Scientist: The binder covers a largely hydrophobic surface on a thioesterase: the N-terminal helix, an aromatic patch edged with basic residues, and a site beside a strand.

The target is MYPFLRMIKELAKNANASPLPVTGTHVSHHRCWPWDLDLWRELNNGRTLTLYDLGRIPLAGRTGLTRVLLKNRWGLTMAGASVRYRKRIKMFERVEMHSRLVGWDDRFFYVEQSMWKGGDCANQIVYRSAVTDRNGIVSTDRVREALGHVDRPPQLPSWVQAWIDADAMRPWPPEQPPHEAQAENSAANVA

The starting three-helix minibinder is HYTVEEIAEILEKEAKEMIKELKEEYPKSDASPDDLKEAVLEILSVSKKNKEAIKELVELLKIFR

Modelled complex:
């Protein structure tokens, strides 16, 4: 179940939050609840991705992106993600979530988020996101112009660039495993 | 497409389910009684008085995919 109540809490809490620079960090605090748990009673890996919405949506609001998207009737969609899990999060444990834009290329914005238990990072993700309209991807230059005089991005972290380069080599669609099929059925499989 | 009224109903149902599950799961954890009390009060507070945040969420659902 999507965390509507927690999303409403974050929106209410941040209604009067000070603006952030486009590359600023939004810090938020969350607790692992019983309904967030997997079979091993630890924060579910898929649920971790859902909880990252709670930081990313207020980040968009505080940087001015949300207003720009609404004004221009633009959408924001995830085009990819890279996630690392290093520490377990147990029921009722608190985390500090960090959310920030780390850079962009011609088509995509890259947002890094992380969850911290005390001084230890438990997990980290980078999202590749696109701003879209009816015609497809809106260039990052157009989005930056709409945001108004946004400075040049910091250089993307080298590992993010390596991920981008590696992802550019992935075949699409992925290779399908061979199917066991009798020779006489080969023509039927073409249709 | 969610209306403000639909989200308000979802929040009320979610709050009831969350409180029920907290009561069942709390004894199985190391959480303090104060942690449980804070969680219940937060759930109830958020579920009842955030009409402006609900309106904002309705608008955000048009953007985020």
């Amino acid at each position: 179940m999507y965390p509507f109540l927690r999303m409403i809490k974050e929106l209410a809490k941040n209604a009067n939050a000070s603006p952030l620079p486009v590359t600023g960090t939004h810090v938020s605090h969350h607790r692992c609840w019983p309904w967030d748990l997997d079979l091993w009673r630890e924060l579910n890996n898929g649920r971790t991705l859902t909880l990252y919405d709670l930081g990313r949506i207020p980040l968009a609001g505080r940087t001015g992106l949300t207003r720009v998207l609404l004004k221009n009737r633009w959408g924001l969609t995830m085009a990819g993600a890279s996630v690392r899990y290093r520490k377990r999060i147990k029921m009722f444990e608190r985390v500090e979530m960090h959310s920030r834009l780390v850079g962009w290329d011609d088509r995509f914005f890259y947002v890094e988020q992380s969850m911290w238990k005390g001084g230890d990072c438990a997990n980290q993700i980078v999202y590749r996101s696109a701003v879209t309209d009816r015609n497809g991807i809106v260039s990052t230059d157009r989005v930056r112009e709409a945001l108004g005089h946004v400075d040049r991005p910091p250089q993307l972290p080298s590992w993010v660039q390596a991920w981008i380069d590696a992802d550019a080599m992935r075949p699409w669609p992925p290779e399908q495993p061979p199917h066991e099929a009798q020779a006489e059925n080969s023509a039927a499989n073409v249709a | 497409h969610y209306t403000v009224e639909e989200i308000a109903e979802i929040l009320e149902k979610e709050a009831k389910e969350m409180i029920k599950e907290l009561k069942e799961e709390y004894p199985k954890s190391d959480a303090s009684p104060d942690d449980l009390k804070e969680a219940v009060l937060e759930i109830l507070s958020v579920s009842k008085k955030n009409k402006e945040a609900i309106k904002e969420l309705v608008e955000l659902l048009k953007i985020f995919r």

What are the verdicts based on?

Colleague: Structures and outcomes alike reflect a model's prediction of the interface, not laboratory measurement.

Scientist: What does L57F do in the binder's third helix?

Colleague: It scores above the start and becomes the running best. Leucine touches target F4, I8 and L11; phenylalanine also reaches target Y2 and M7. The ring probably covers this hydrophobic face more fully, although binder Y2 and A53 give up contacts there.

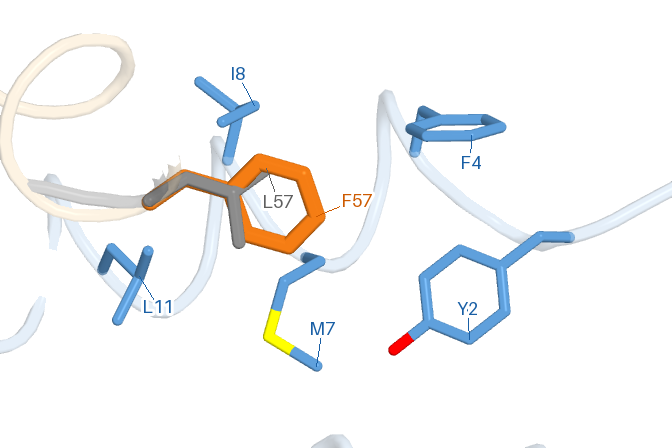
L57F beside target Y2, F4, M7, I8 and L11, with the old side chain gray, the new one orange and target residues blue. Each close-up shows one of several predicted models, with close polar atoms joined by dashes; the text goes by what most predictions agree on, which may be fewer bonds.

Scientist: And adding E14D/E21D/E38W/R65F?

Colleague: That candidate falls far behind in the prediction and cannot be placed reliably. In the running best, binder E14 hydrogen-bonds to the backbone of target F4 and L5, binder E21 meets target P34 and W35, and binder E38 pairs with target R94. Shorter aspartates may not reach, and tryptophan removes a charge, but no single cause is isolated.

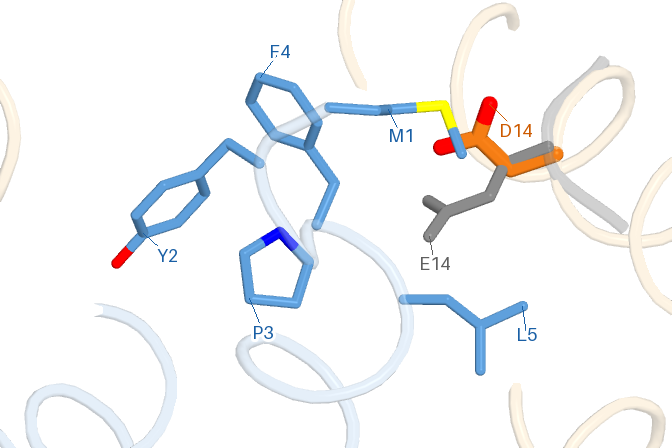
E14D with target M1, Y2, P3, F4 and L5.

Scientist: How about K28E/F57Y/R65M?

Colleague: It scores far below the running best, with no dependable binding geometry. K28E could relieve repulsion from target R41, while F57Y brings a hydroxyl to a hydrophobic face, where burial may be costly. Binder R65 bonds to target L76 through its backbone, which methionine could also do. The cause stays uncertain.

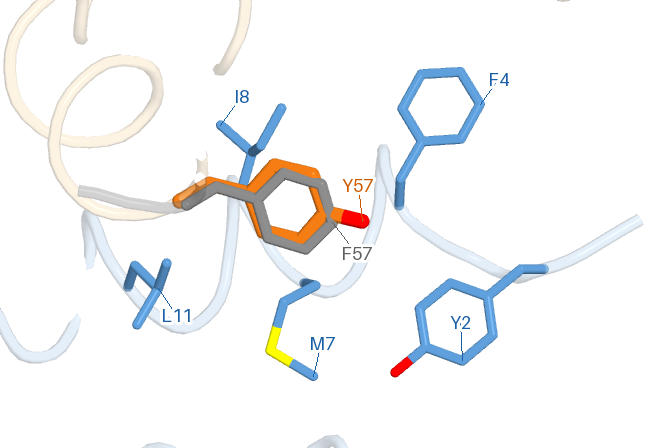
F57Y with target Y2, F4, M7, I8 and L11.

Scientist: What about E42Q alone, in the second helix?

Colleague: It is predicted to be severely damaging, so glutamate stays. Glutamine still lies against target K9 but loses the salt bridge. Because the side chains are similar in size, the negative charge seems to be what matters.

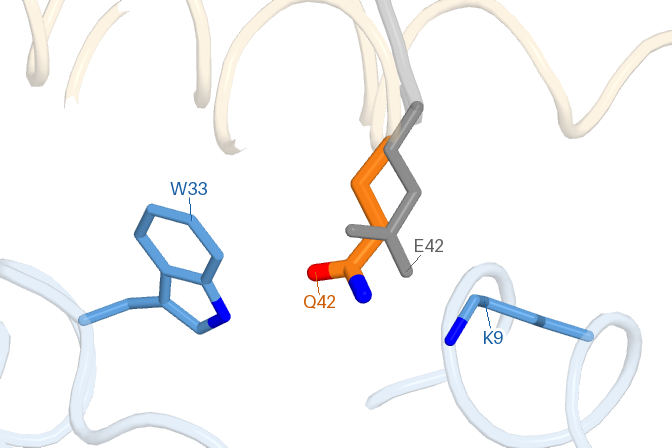
E42Q near target K9 and W33.

Scientist: How does M18Q/I63V fare?

Colleague: It comes out ahead in the prediction, and both edits carry forward. In the first helix, binder Q18 keeps target W35 but leaves target L5. In the third, binder V63 keeps target L69, L70 and the backbone bond to L76, while giving up target T66 and G75. Binder L60 picks up that threonine. These contacts do not readily explain the gain.

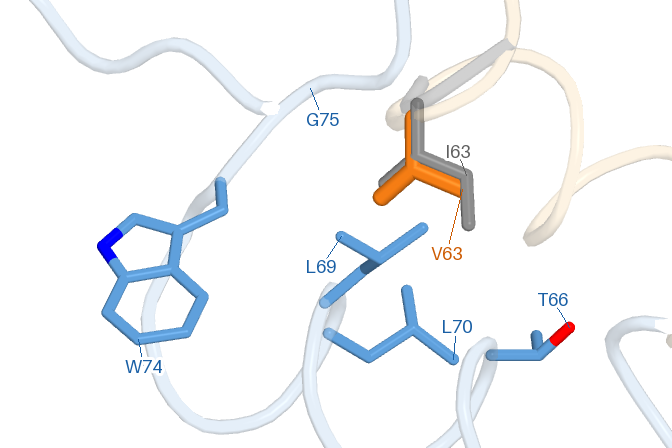
I63V beside target T66, L69, L70, W74 and G75.

Scientist: What happens with E21F/A31V/L60S/V63F?

Colleague: The candidate is predicted to bind much worse and is dropped. Both phenylalanines retain their predecessors' partners, and binder V31 gains target F92. However, S60 loses the leucine's contacts with target L11 and T66, and binder E14 loses its hold on target F4. Reduced hydrophobic cover is a plausible contributor.

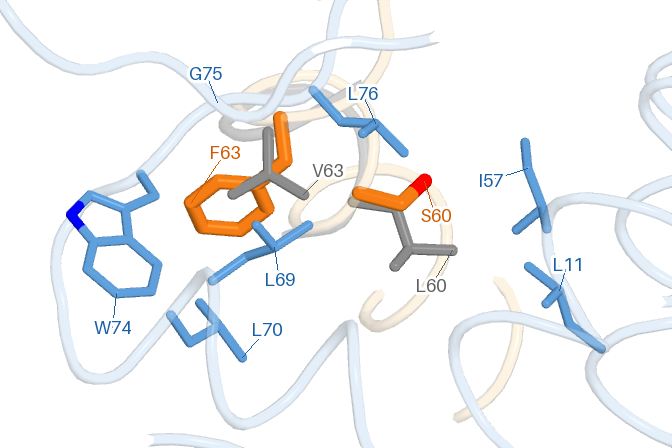
V63F and L60S with target L11, I57, L69, L70 and L76.

Scientist: And E14Q/N50A/I54V/F57L?

Colleague: It scores far lower than the running best. Binder Q14 bonds to the backbone of target Y2 and F4 instead of F4 and L5, and lacks the negative charge that generally suits a helix's N-terminal end. Binder A50 leaves target I8, which V54 still touches, and binder L57 gives up target Y2 and M7. Several losses may add together.

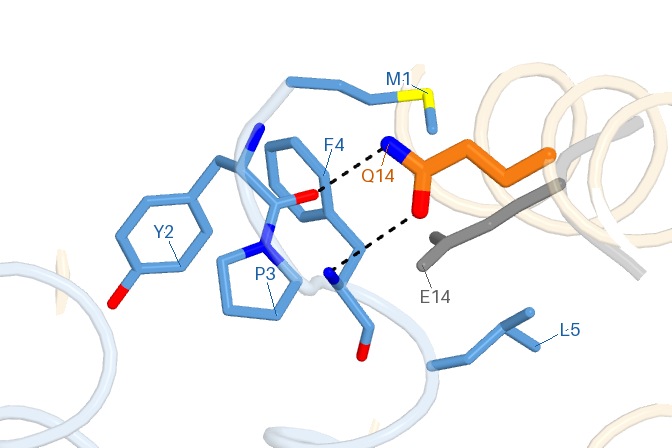
E14Q beside target M1, Y2, P3, F4 and L5.

Scientist: What is the outcome for E14D/E25R/E38P/N50D?

Colleague: The set is predicted to be highly damaging, leaving no trustworthy arrangement to inspect. E25R replaces the salt-bridge partner of target R41 with a like charge. Proline may disrupt the second helix, N50D puts an acid near target I8, and E14D shortens a hydrogen-bonding side chain. Any could contribute.

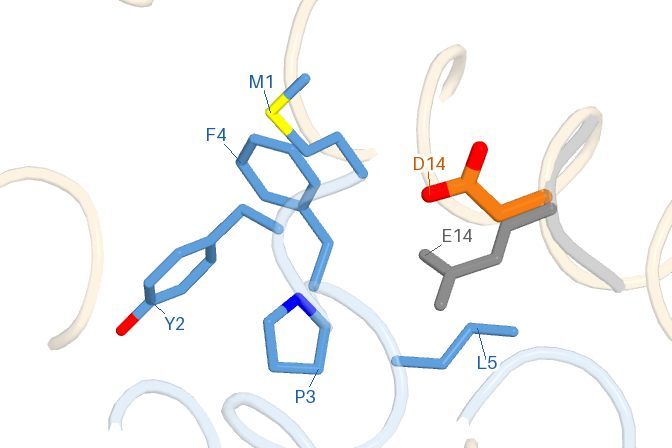
E14D near target M1, Y2, P3, F4 and L5.

Scientist: How does I7M/E21V do, both in the first helix?

Colleague: It comes out behind in the prediction and is not kept. Binder M7 touches target F4 as isoleucine does, while binder V21 keeps target W35 but loses P34. Valine may be too short, and it favors helices less. Contacts with target M91 and Y2 also disappear elsewhere.

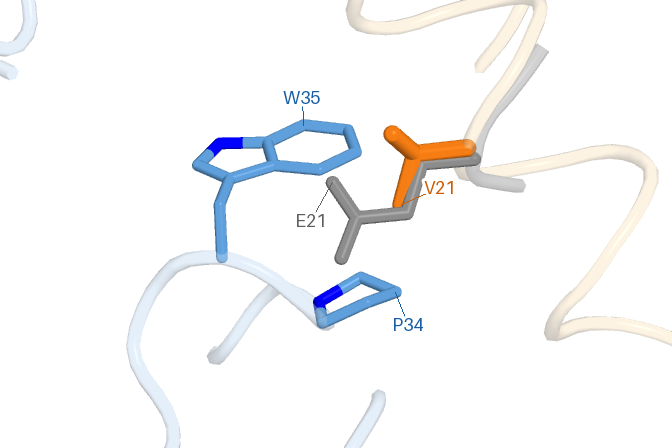
E21V beside target P34 and W35.

Scientist: What about Q18F/E21M/A53M?

Colleague: Predicted binding is far worse, and the binder's placement becomes uncertain. In the running best, the small A53 sits against target L11 and A12, so methionine might crowd it. The other edits put hydrophobic groups near target W35, but their effects cannot be separated.

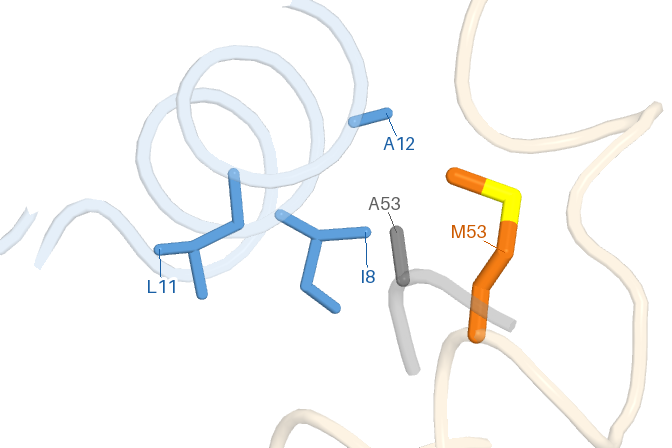
A53M with target I8, L11 and A12.

Scientist: And V63H by itself?

Colleague: It scores far below the running best, so valine stays. Histidine preserves the backbone bond to target L76 and contact with L70, and adds a hydrogen bond to the backbone of target W74, but leaves target L69. The new bond apparently does not repay placing a polar ring against these leucines.

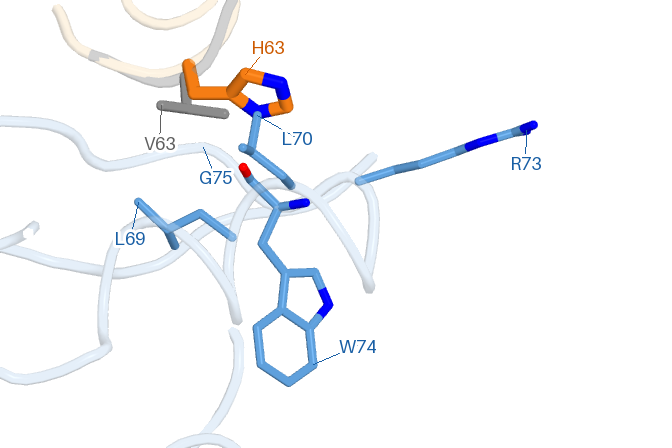
V63H near target L69, L70, R73, W74 and G75.

Scientist: What does E42D/V46T/S47A do in the second helix?

Colleague: It is predicted to be advantageous and becomes the running best. Binder D42 preserves the salt bridge to target K9, consistent with charge mattering there. Binder T46 keeps target L5 and K9 but loses I8, and A47, like the serine, only grazes target L5. The contacts leave the improvement unexplained.

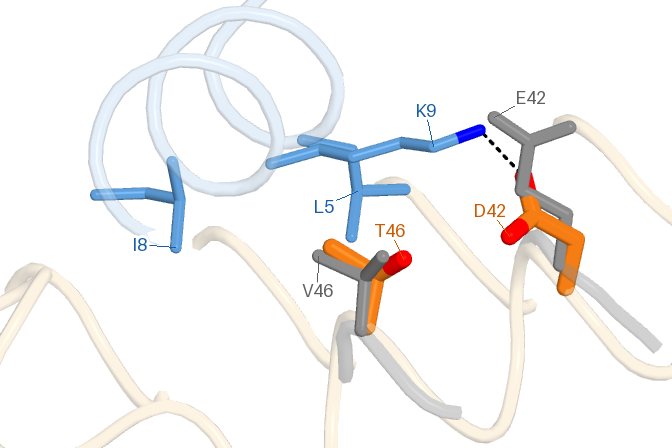
V46T and E42D with target L5, I8 and K9.

Scientist: How about I7L/A31V/F57L/L61M?

Colleague: That candidate scores below the running best and is set aside. Binder L7 retains target F4, M61 merely brushes it, and V31 settles against target F92. Binder L57, however, loses target F4. Since phenylalanine beats leucine here when changed alone, the reversal is a likely contributor, despite new salt bridges from binder D35 to target R31 and R94.

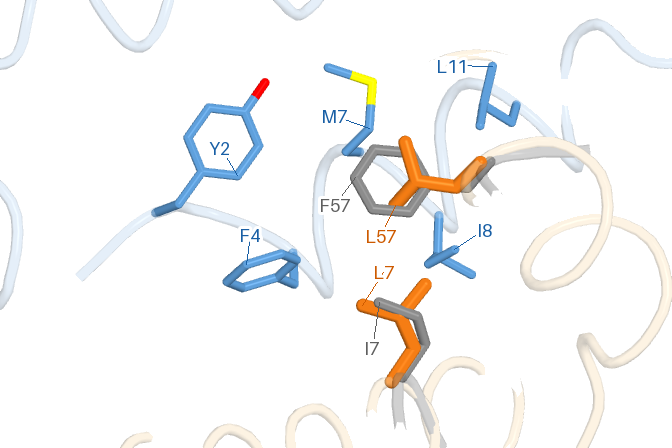
F57L and I7L beside target Y2, F4, M7, I8 and L11.

Scientist: And Y26A/A31V/A39Y/I54V?

Colleague: It is predicted to bind better, and all its edits carry forward. In the second helix, A39 touches only target W33, whereas tyrosine also reaches target R31 and F92. Valine at binder loop position 31 turns a glancing contact with F92 into a firmer one. Position 26 has no stable target contact either way, and V54 keeps target I8. Fuller coverage of the aromatic patch may explain the gain, though no edit is isolated.

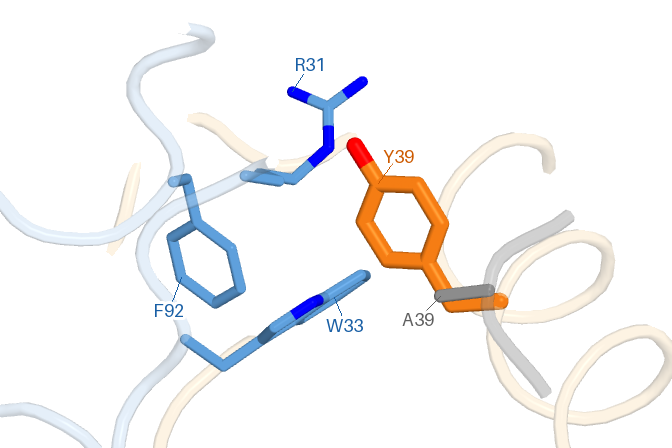
A39Y with target R31, W33 and F92.

Scientist: What happens with E17Y/Y39R/D42E/I43A?

Colleague: It lands far behind in the prediction. Binder R39 gives up the tyrosine's packing and puts positive charge near target R31. Binder E42 makes no salt bridge here, although glutamate does in earlier candidates, and T46 loses target L5 and K9, suggesting that the second helix shifts. Binder A43 remains marginal, and Y17's new contact with target W35 does not compensate.

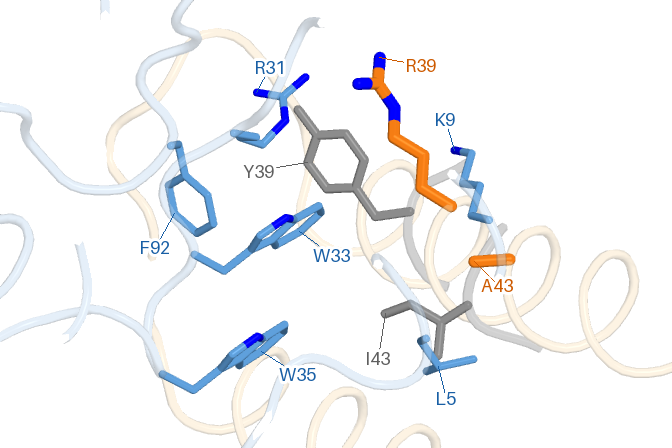
Y39R and I43A near target L5, K9, R31, W33, W35 and F92.

Scientist: Which design is best overall?

Colleague: The one carrying M18Q/Y26A/A31V/A39Y/E42D/V46T/S47A/I54V/L57F/I63V. It scores far above the start, with a confidently predicted interface.

Its sequence is HYTVEEIAEILEKEAKEQIKELKEEAPKSDVSPDDLKEYVLDILSTAKKNKEAVKEFVELLKVFR

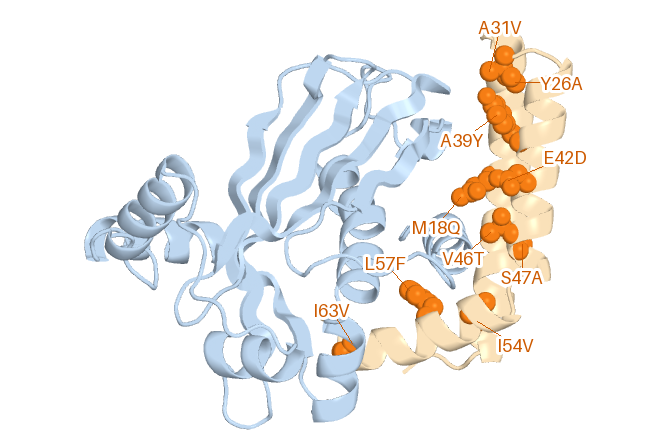
The final complex, with the target pale blue, the binder pale orange and side chains that differ from the start as orange spheres.

Scientist: What does this target want from a binder?

Colleague: The predictions favor hydrophobic cover over target F4, M7, I8 and L11, especially phenylalanine at binder position 57. They also favor an acid at 42 facing target K9, and an aliphatic residue such as valine at 63 against target L69 and L70. Those positions have support from single edits.

With less direct evidence, they favor binder E14 at the start of the target's first helix, E25 opposite target R41, leucine at 60, and binder L22, V31 and Y39 over the patch around target W33 and F92. The best model also retains binder F64 against target I57, A60 and L76, flanked by backbone bonds to that leucine.

They argue against neutralizing binder position 42 or putting histidine at 63. From combined edits only, they also caution against shortening E14, enlarging A53, or placing arginine opposite target R31 or R41.